The target is a YopX protein domain-containing protein, or possibly one domain of it: MMPKYRVWDTETKKICEVVALDLHNSEVSYSTKENEYGKVIKEFIKTEKMADVELMQSIGINLCGRELYEGDILKVVSTKLWGIERDKTYIYLDATGVVTRDHIGTMIGDVQLMRVFDAEEVREMPTIEYLGNKFENPELLEEIE

The starting design is a 64-residue minibinder: RIEVRIGGVTVTVDFGERFTEEDLEAILEFALEHFGGFRRETLRRLRREFRRAIRRYFRRFFRR

This is the structural model for those sequences.
């Protein structure tokens, strides 16, 4: 299964869907639109060097019709229960961060996403909330301290 | 309840009234183990700050 990608086009300041990768020439091709006074006048394919664009890989998760990617900013909340019913202790994890990938997996800031969904000891289904992405919503990065 | 925040990560433990300091340390290790996808430095800071918070909680509890 081929991974999906998107790019941030710095010229138009838009997130664009990747249609082709040329690994031999280190190039990426993506669909973009040319506008005049807010009216779409042309759609075309733009090809750039990979080093000249911000390339983002999908993480393979679709959230209510939205494919999630590297560079997205997510909030995850998980609640786990420790102890027995009458002696309950609730443990809450609230993590907001930028989606990245490293050798251990997909991360939301400093938290590994797959560990949030570990079903053992789960009181409630964990939630994921899409807040934006670091290119269209750079103001959110300041809130992540 | 005890709450610790390190960067964009907040861990909160909401416990009953019958726990000792030793019980809370056990709960801390359980919490960090079961949420144990933290980056190494974040985990170290969370553990440190939680232990400080537990000691602070019991100091306040025994004051007049």
């Amino acid at each position: 299964m081929m991974p999906k990608y998107r790019v941030w086009d710095t010229e138009t300041k838009k997130i664009c869907e990747v249609v082709a990768l040329d690994l031999h020439n280190s190039e990426v091709s993506y669909s973009t639109k040319e506008n005049e006074y807010g009216k779409v006048i042309k759609e075309f394919i733009k090809t750039e060097k990979m080093a000249d664009v911000e390339l983002m890989q999908s993480i393979g998760i679709n959230l209510c019709g939205r494919e999630l990617y590297e560079g997205d900013i997510l909030k995850v909340v998980s609640t786990k229960l420790w102890g027995i019913e009458r002696d309950k202790t609730y443990i809450y994890l609230d993590a907001t961060g930028v989606v990245t990938r490293d050798h251990i997996g997909t991360m939301i800031g400093d938290v590994q996403l797959m560990r949030v969904f570990d079903a053992e000891e789960v009181r409630e289904m964990p939630t994921i909330e899409y807040l934006g992405n670091k290119f269209e919503n750079p103001e959110l990065l300041e809130e992540i301290e | 309840r005890i709450e610790v925040r390190i960067g964009g990560v907040t861990v909160t433990v909401d416990f009953g009234e019958r726990f000792t300091e030793e019980d809370l340390e056990a709960i801390l290790e359980f919490a960090l183990e079961h949420f144990g996808g933290f980056r190494r430095e974040t985990l170290r800071r969370l553990r440190r700050e939680f232990r400080r918070a537990i000691r602070r909680y019991f100091r306040r509890f025994f004051r007049r």

The site centres on a target strand that includes Tyr90, Ile91, Tyr92, Leu93 and Asp94. The binder's second strand pairs with it through backbone hydrogen bonds from Thr10, Thr12 and Asp14. The binder's first helix lies against the target's Trp82 and Ile91, and the following loop reaches Leu93, Val111, Asp102 and Asp110. Throughout, residues numbered up to 64 are the binder's, and higher numbers are the target's.

All structures and outcomes here are computed, and none has been measured in an experiment. Each variant is compared with the parent, meaning the best design so far.

F35V+L43A is predicted to bind better than the starting design. Val35 keeps the packing that Phe35 had on Ile91 and Leu93, but no longer packs on Lys80. The backbones of His34 and Val35 now hydrogen-bond to Lys80, and Gly36 bonds to the backbone of Gln112. A smaller hydrophobic side chain may let the loop settle closer. Position 43 has no steady target contact before or after, though an indirect effect is possible. Both replacements are carried forward into the new parent.

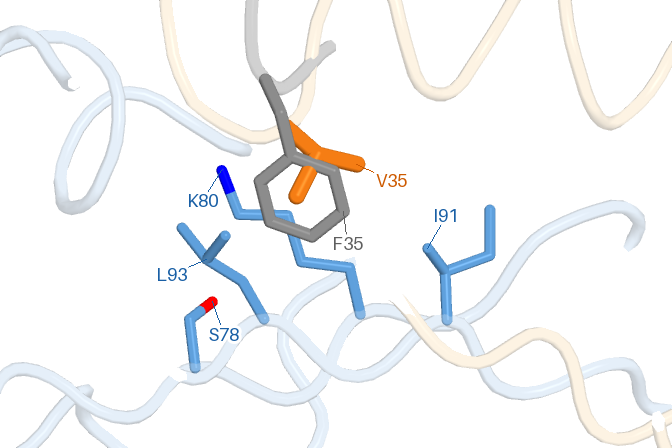
F35V beside the target's Lys80, Ile91 and Leu93, with the old side chain gray, the new one orange and target residues blue. Each close-up shows one of several predicted models, with close polar atoms joined by dashes; the text follows the consensus of the predictions, so the two can differ.

With V9P+F19M, the modelled interaction gets much weaker. Val9 packed on Val111, which Pro9 only grazes, and neighbouring Gly8 loses its backbone bond to Thr96. Proline lacks an amide hydrogen and restricts the backbone, so it may distort the pairing strand. Met19 also gives up the packing of Phe19 on Trp82, Asp87 and Thr89.

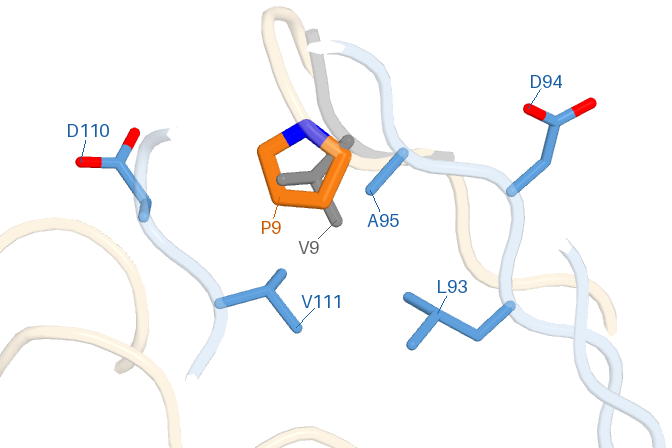
V9P with the target's Leu93, Asp94, Ala95 and Val111.

V9I+G16E+R18P leaves predicted binding about the same. Isoleucine, branched and strand-friendly like valine, preserves the packing on Val111. Glu16 merely brushes Lys88, and position 18 has no steady contact as either arginine or proline. The parent stays.

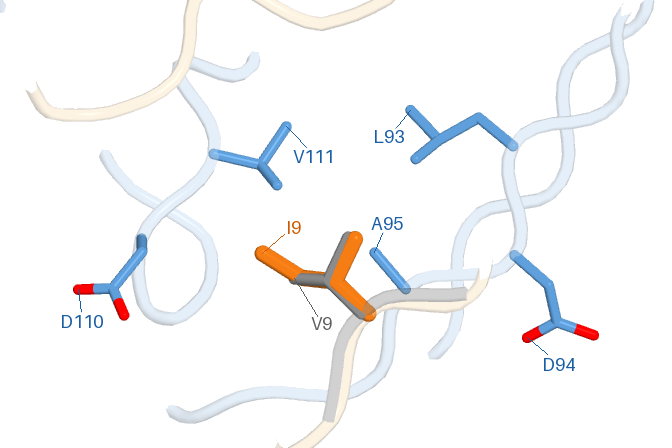
V9I with the target's Leu93, Ala95 and Val111.

F19L+I27A+E33N also makes little difference to predicted binding. Leu19 retains only a light touch on Thr89. Ala27 still meets Trp82 but loses Thr89 and Ile91, while Ala26 gains contact with Trp82. Asn33 keeps the hydrogen bond to Arg115, which comes from the backbone. This stretch apparently tolerates smaller side chains, but the variant is not kept.

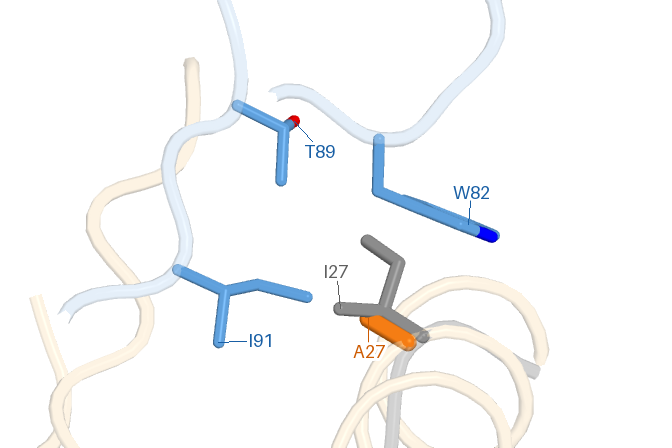
I27A with the target's Trp82, Thr89 and Ile91.

F15I+R39Y is a far poorer predicted binder. Position 15 makes only slight contact either way. Arg39, however, formed salt bridges with Asp102 and Asp110, packed on Met107 and hydrogen-bonded to the backbones of Gly109 and Asp110. Tyr39 keeps only packing on Asp110, and the backbone bonds of His34 and Gly36 disappear too. Removing a positive charge from this acidic patch is the likeliest cause.

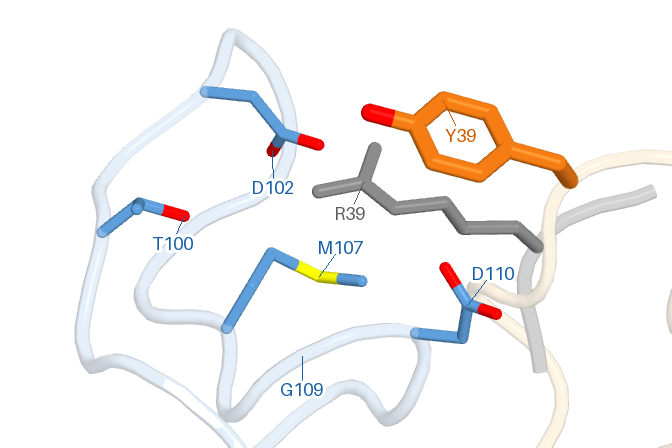
R39Y with the target's Asp102, Met107, Gly109 and Asp110.

R39K+T42Y is predicted to bind more weakly. Lys39 keeps the charge, the packing and the backbone bond to Asp110, yet the salt bridges and the bond to Gly109 are gone. Tyr42 packs on Asp110 without the hydrogen bond that Thr42 supplied. Charge alone seems insufficient: the patch may need arginine's broad guanidinium group, threonine's well-placed hydroxyl, or both.

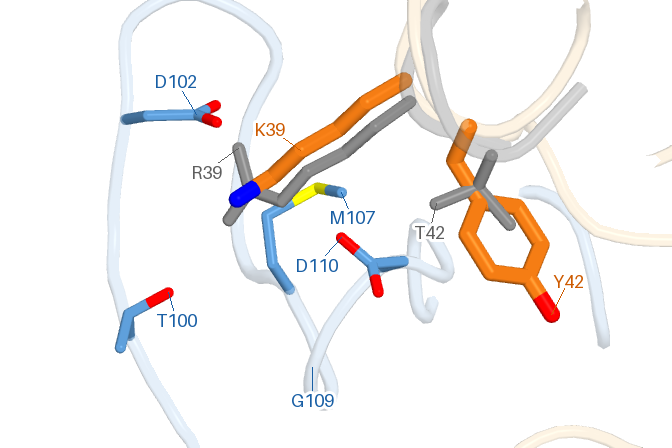
R39K+T42Y with the target's Asp102, Met107, Gly109 and Asp110.

For D14E+F19L+F38K, predicted binding is far worse. Glu14 keeps the backbone pairing with Tyr90 and adds packing and a hydrogen bond with Tyr92. Phe38 packed on Leu93 and Val111, whereas Lys38 finds no steady contact, and Ala31 comes away from Ile91. Since F19L was tolerated earlier, suspicion falls on trading an aromatic ring for a charge beside a hydrophobic surface.

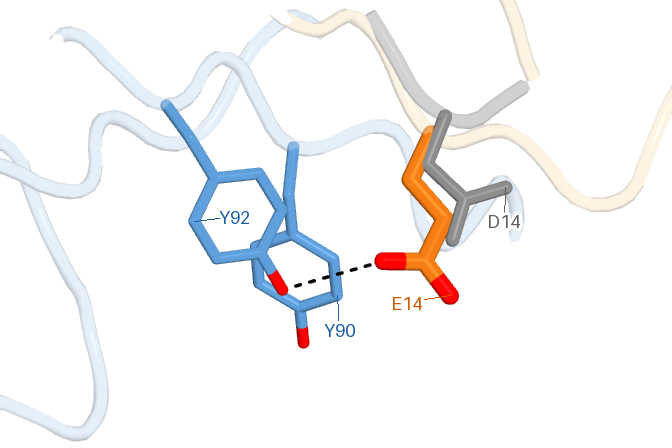
D14E with the target's Tyr90 and Tyr92.

V11L+F15Y+G37D is predicted to bind much more weakly. Leu11 and Tyr15, like the residues they replace, hardly touch the target. Asp37 gains a salt bridge with Arg115, but Val9 loses Val111, His34 loses Lys80 and Arg39 loses Gly109. The loop may depend on glycine's flexibility, or Leu11 may disturb the binder's own packing. A new salt bridge evidently does not guarantee a predicted gain.

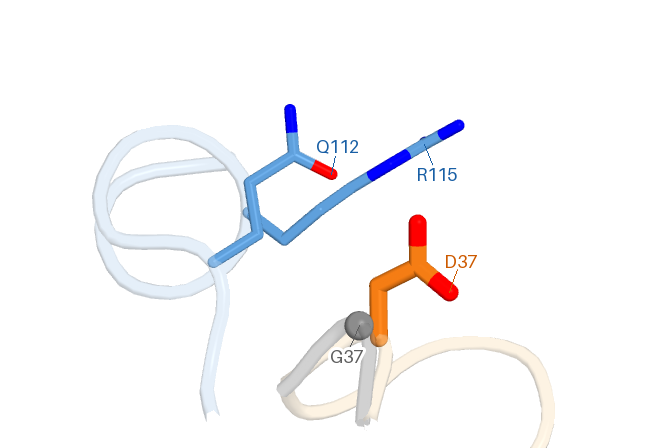
G37D with the target's Gln112 and Arg115.

T12I+F30E+V35D makes the modelled interaction far weaker. Ile12 reproduces the contacts of Thr12 with Tyr92. Glu30 stays on Trp82 but leaves Ile91 and sits near the like-charged Glu120, while Asp35 has no steady contact. Ile27 and Ala31 lose Ile91 as well. Carboxylates are costly to take out of water, which probably makes them poor partners for this hydrophobic patch.

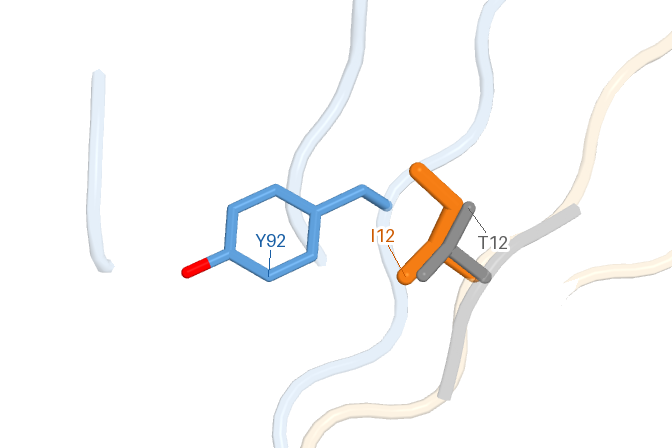
T12I with the target's Tyr92.

G8H+F30L+E33V is a much poorer predicted binder, and the model cannot place it on the target with confidence. In the parent, Gly8 makes backbone bonds with Thr96 and Ile144, Phe30 covers Trp82 and Ile91, and the Glu33 backbone bonds to Arg115. With no reliable new contacts to compare, the cause remains open.

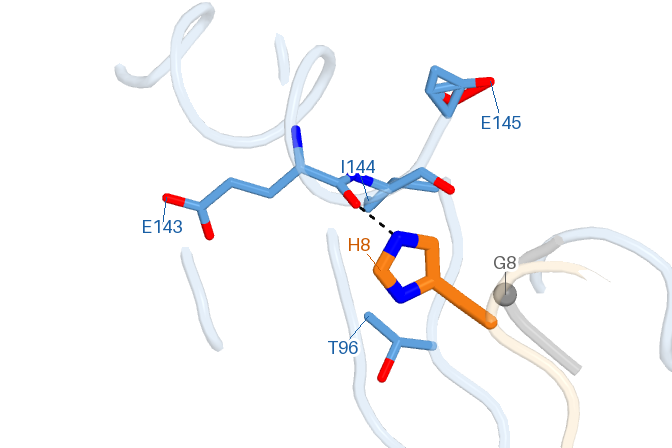
G8H with the target's Thr96, Ile144 and Glu145.

V11W+R39V is predicted to bind far worse, again without a trustworthy placement. Valine cannot form the salt bridges of Arg39. Tryptophan is also much bulkier than Val11, which only skims Ile91, Tyr92 and Leu93, and may not fit there. Either replacement could be responsible.

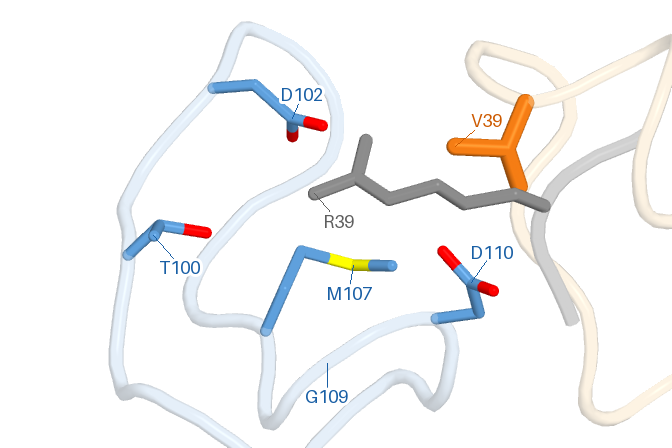
R39V with the target's Asp102, Met107 and Asp110.

With V11Q+V13L+F30Y, the modelled interaction is much weaker and the binder's position is uncertain. Val11 and Val13 have only faint target contacts in the parent, but valine favors strands and may hold this one in shape. Tyr30 adds a hydroxyl to the ring that lay on Trp82 and Ile91. This variant cannot separate those effects.

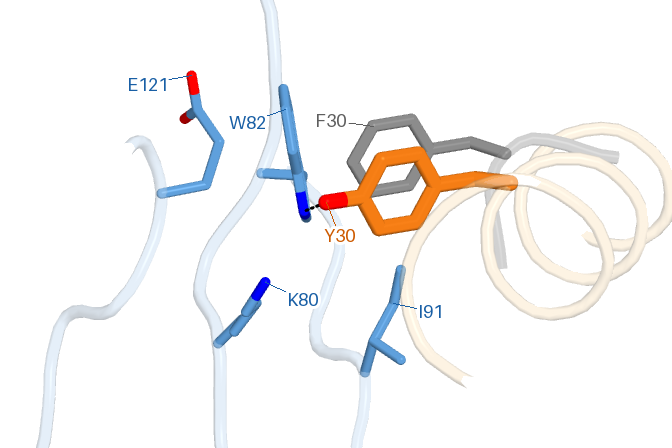
F30Y with the target's Lys80, Trp82, Ile91 and Glu121.

G8E+V35E is a far poorer predicted binder. Glu8 keeps the backbone bond to Thr96 and packs on Thr96 and Ile144, though the backbone bond to Ile144 is lost. Glu35, like Asp35, leaves Ile91 and Leu93, and the nearby bonds to Lys80, Gln112 and Arg115 go too. This reinforces the inference that position 35 needs a hydrophobic residue.

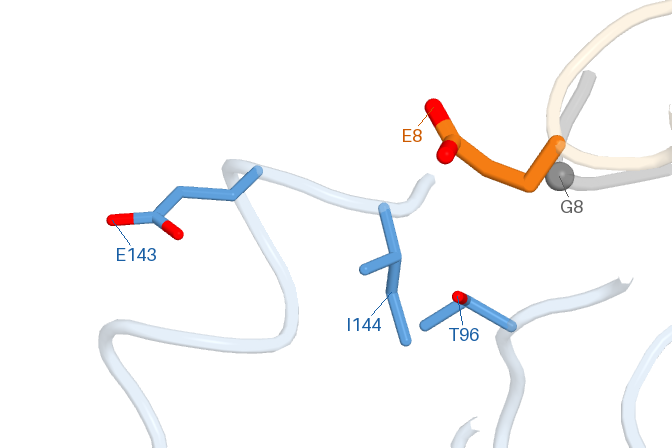
G8E with the target's Thr96, Glu143 and Ile144.

V9I+G16E+F19K is predicted to bind more tightly. Ile9 maintains the packing on Val111, and Glu16 packs on the oppositely charged Lys88, where glycine had no steady contact. Lys19 gives up the contacts of Phe19 with Trp82 and Asp87 but hydrogen-bonds to Thr89 and packs on it, while Asp23 now meets Trp82. V9I and G16E brought no gain alongside R18P, so Lys19 may be the useful difference, although no variant tests it alone. All three replacements pass into the new parent.

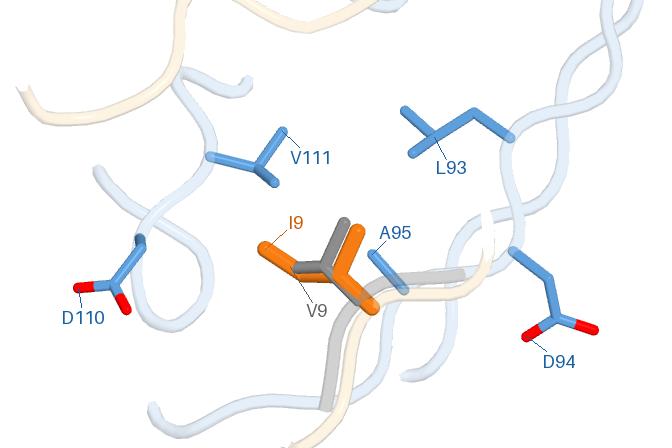
V9I with the target's Leu93, Ala95 and Val111.

Predicted binding is essentially unchanged by T12I+F30Y. Ile12 keeps the backbone bond and packing with Tyr92. Tyr30 remains on Trp82 and Ile91, although it loses Glu121 and Asp23 leaves Trp82. Such tolerance suggests that the earlier losses involving T12I or F30Y came from the accompanying replacements. The parent is retained.

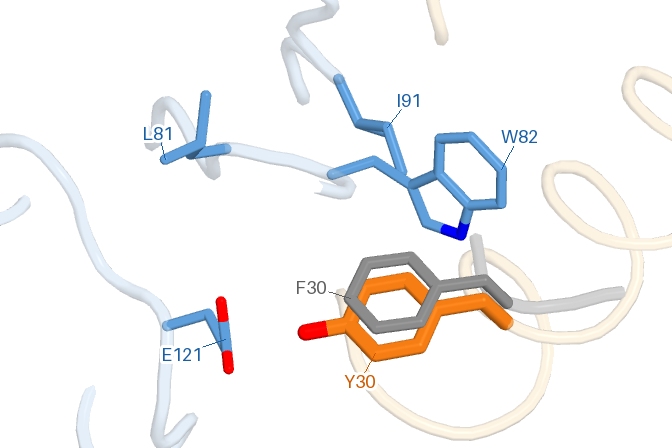
F30Y with the target's Trp82, Ile91 and Glu121.

F15I+E16I is predicted to bind worse. Ile15 loses the packing of Phe15 on Thr89, and Ile16 exchanges the Lys88 contact for a glancing one with Tyr90. Lys19 shifts from Thr89 to the backbone of Asp87. Adjacent branched side chains may reshape the loop and undo its fit.

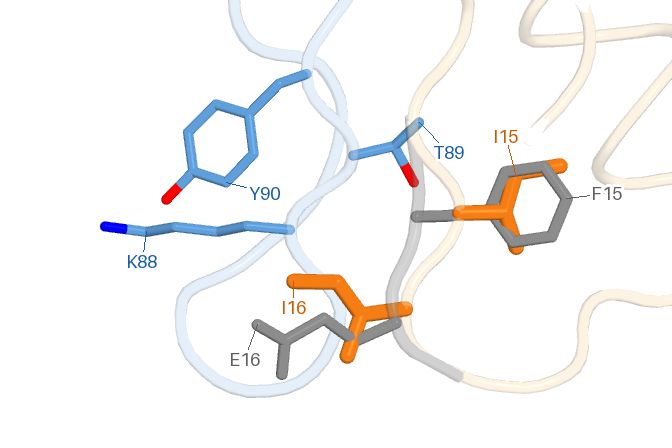
F15I+E16I with the target's Lys88, Thr89 and Tyr90.

The best design overall carries V9I+G16E+F19K+F35V+L43A. It is predicted to bind far better than the start, and its interface is modelled with confidence.

Its sequence is: RIEVRIGGITVTVDFEERKTEEDLEAILEFALEHVGGFRRETARRLRREFRRAIRRYFRRFFRR

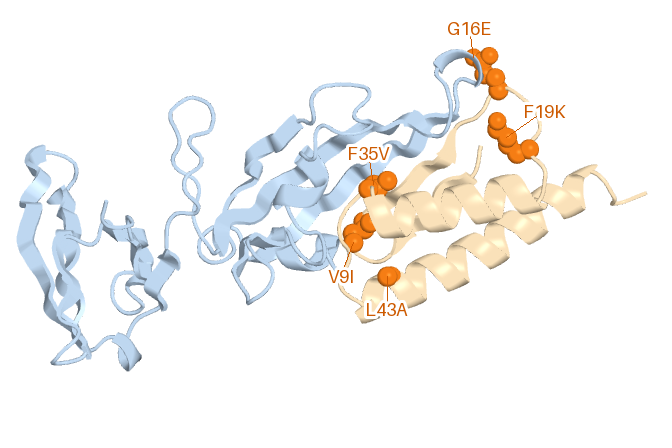
The whole final complex, with the target pale blue, the binder pale orange and side chains that differ from the start as orange spheres.

Against this target, the predictions favor an intact pairing strand, with the backbones of binder positions 10, 12 and 14 bonded to Asp94, Tyr92 and Tyr90. Valine or isoleucine suits position 9, and valine is the safest choice at 11 and 13. The hydrophobic surface of Trp82, Ile91, Leu93 and Val111 is best met by an aromatic ring at 30, a compact hydrophobic residue at 35 and phenylalanine at 38. The acidic patch at Asp102 and Asp110 favors Arg39 supported by Thr42, and the edge at Lys88 and Thr89 favors Phe15 with the polar Glu16 and Lys19.

The predictions argue against proline at 9, charges at 30, 35 or 38, and replacing Arg39, Gly8 or Gly37. Because these replacements were tested in combination, each is a likely liability whose individual cost is unknown.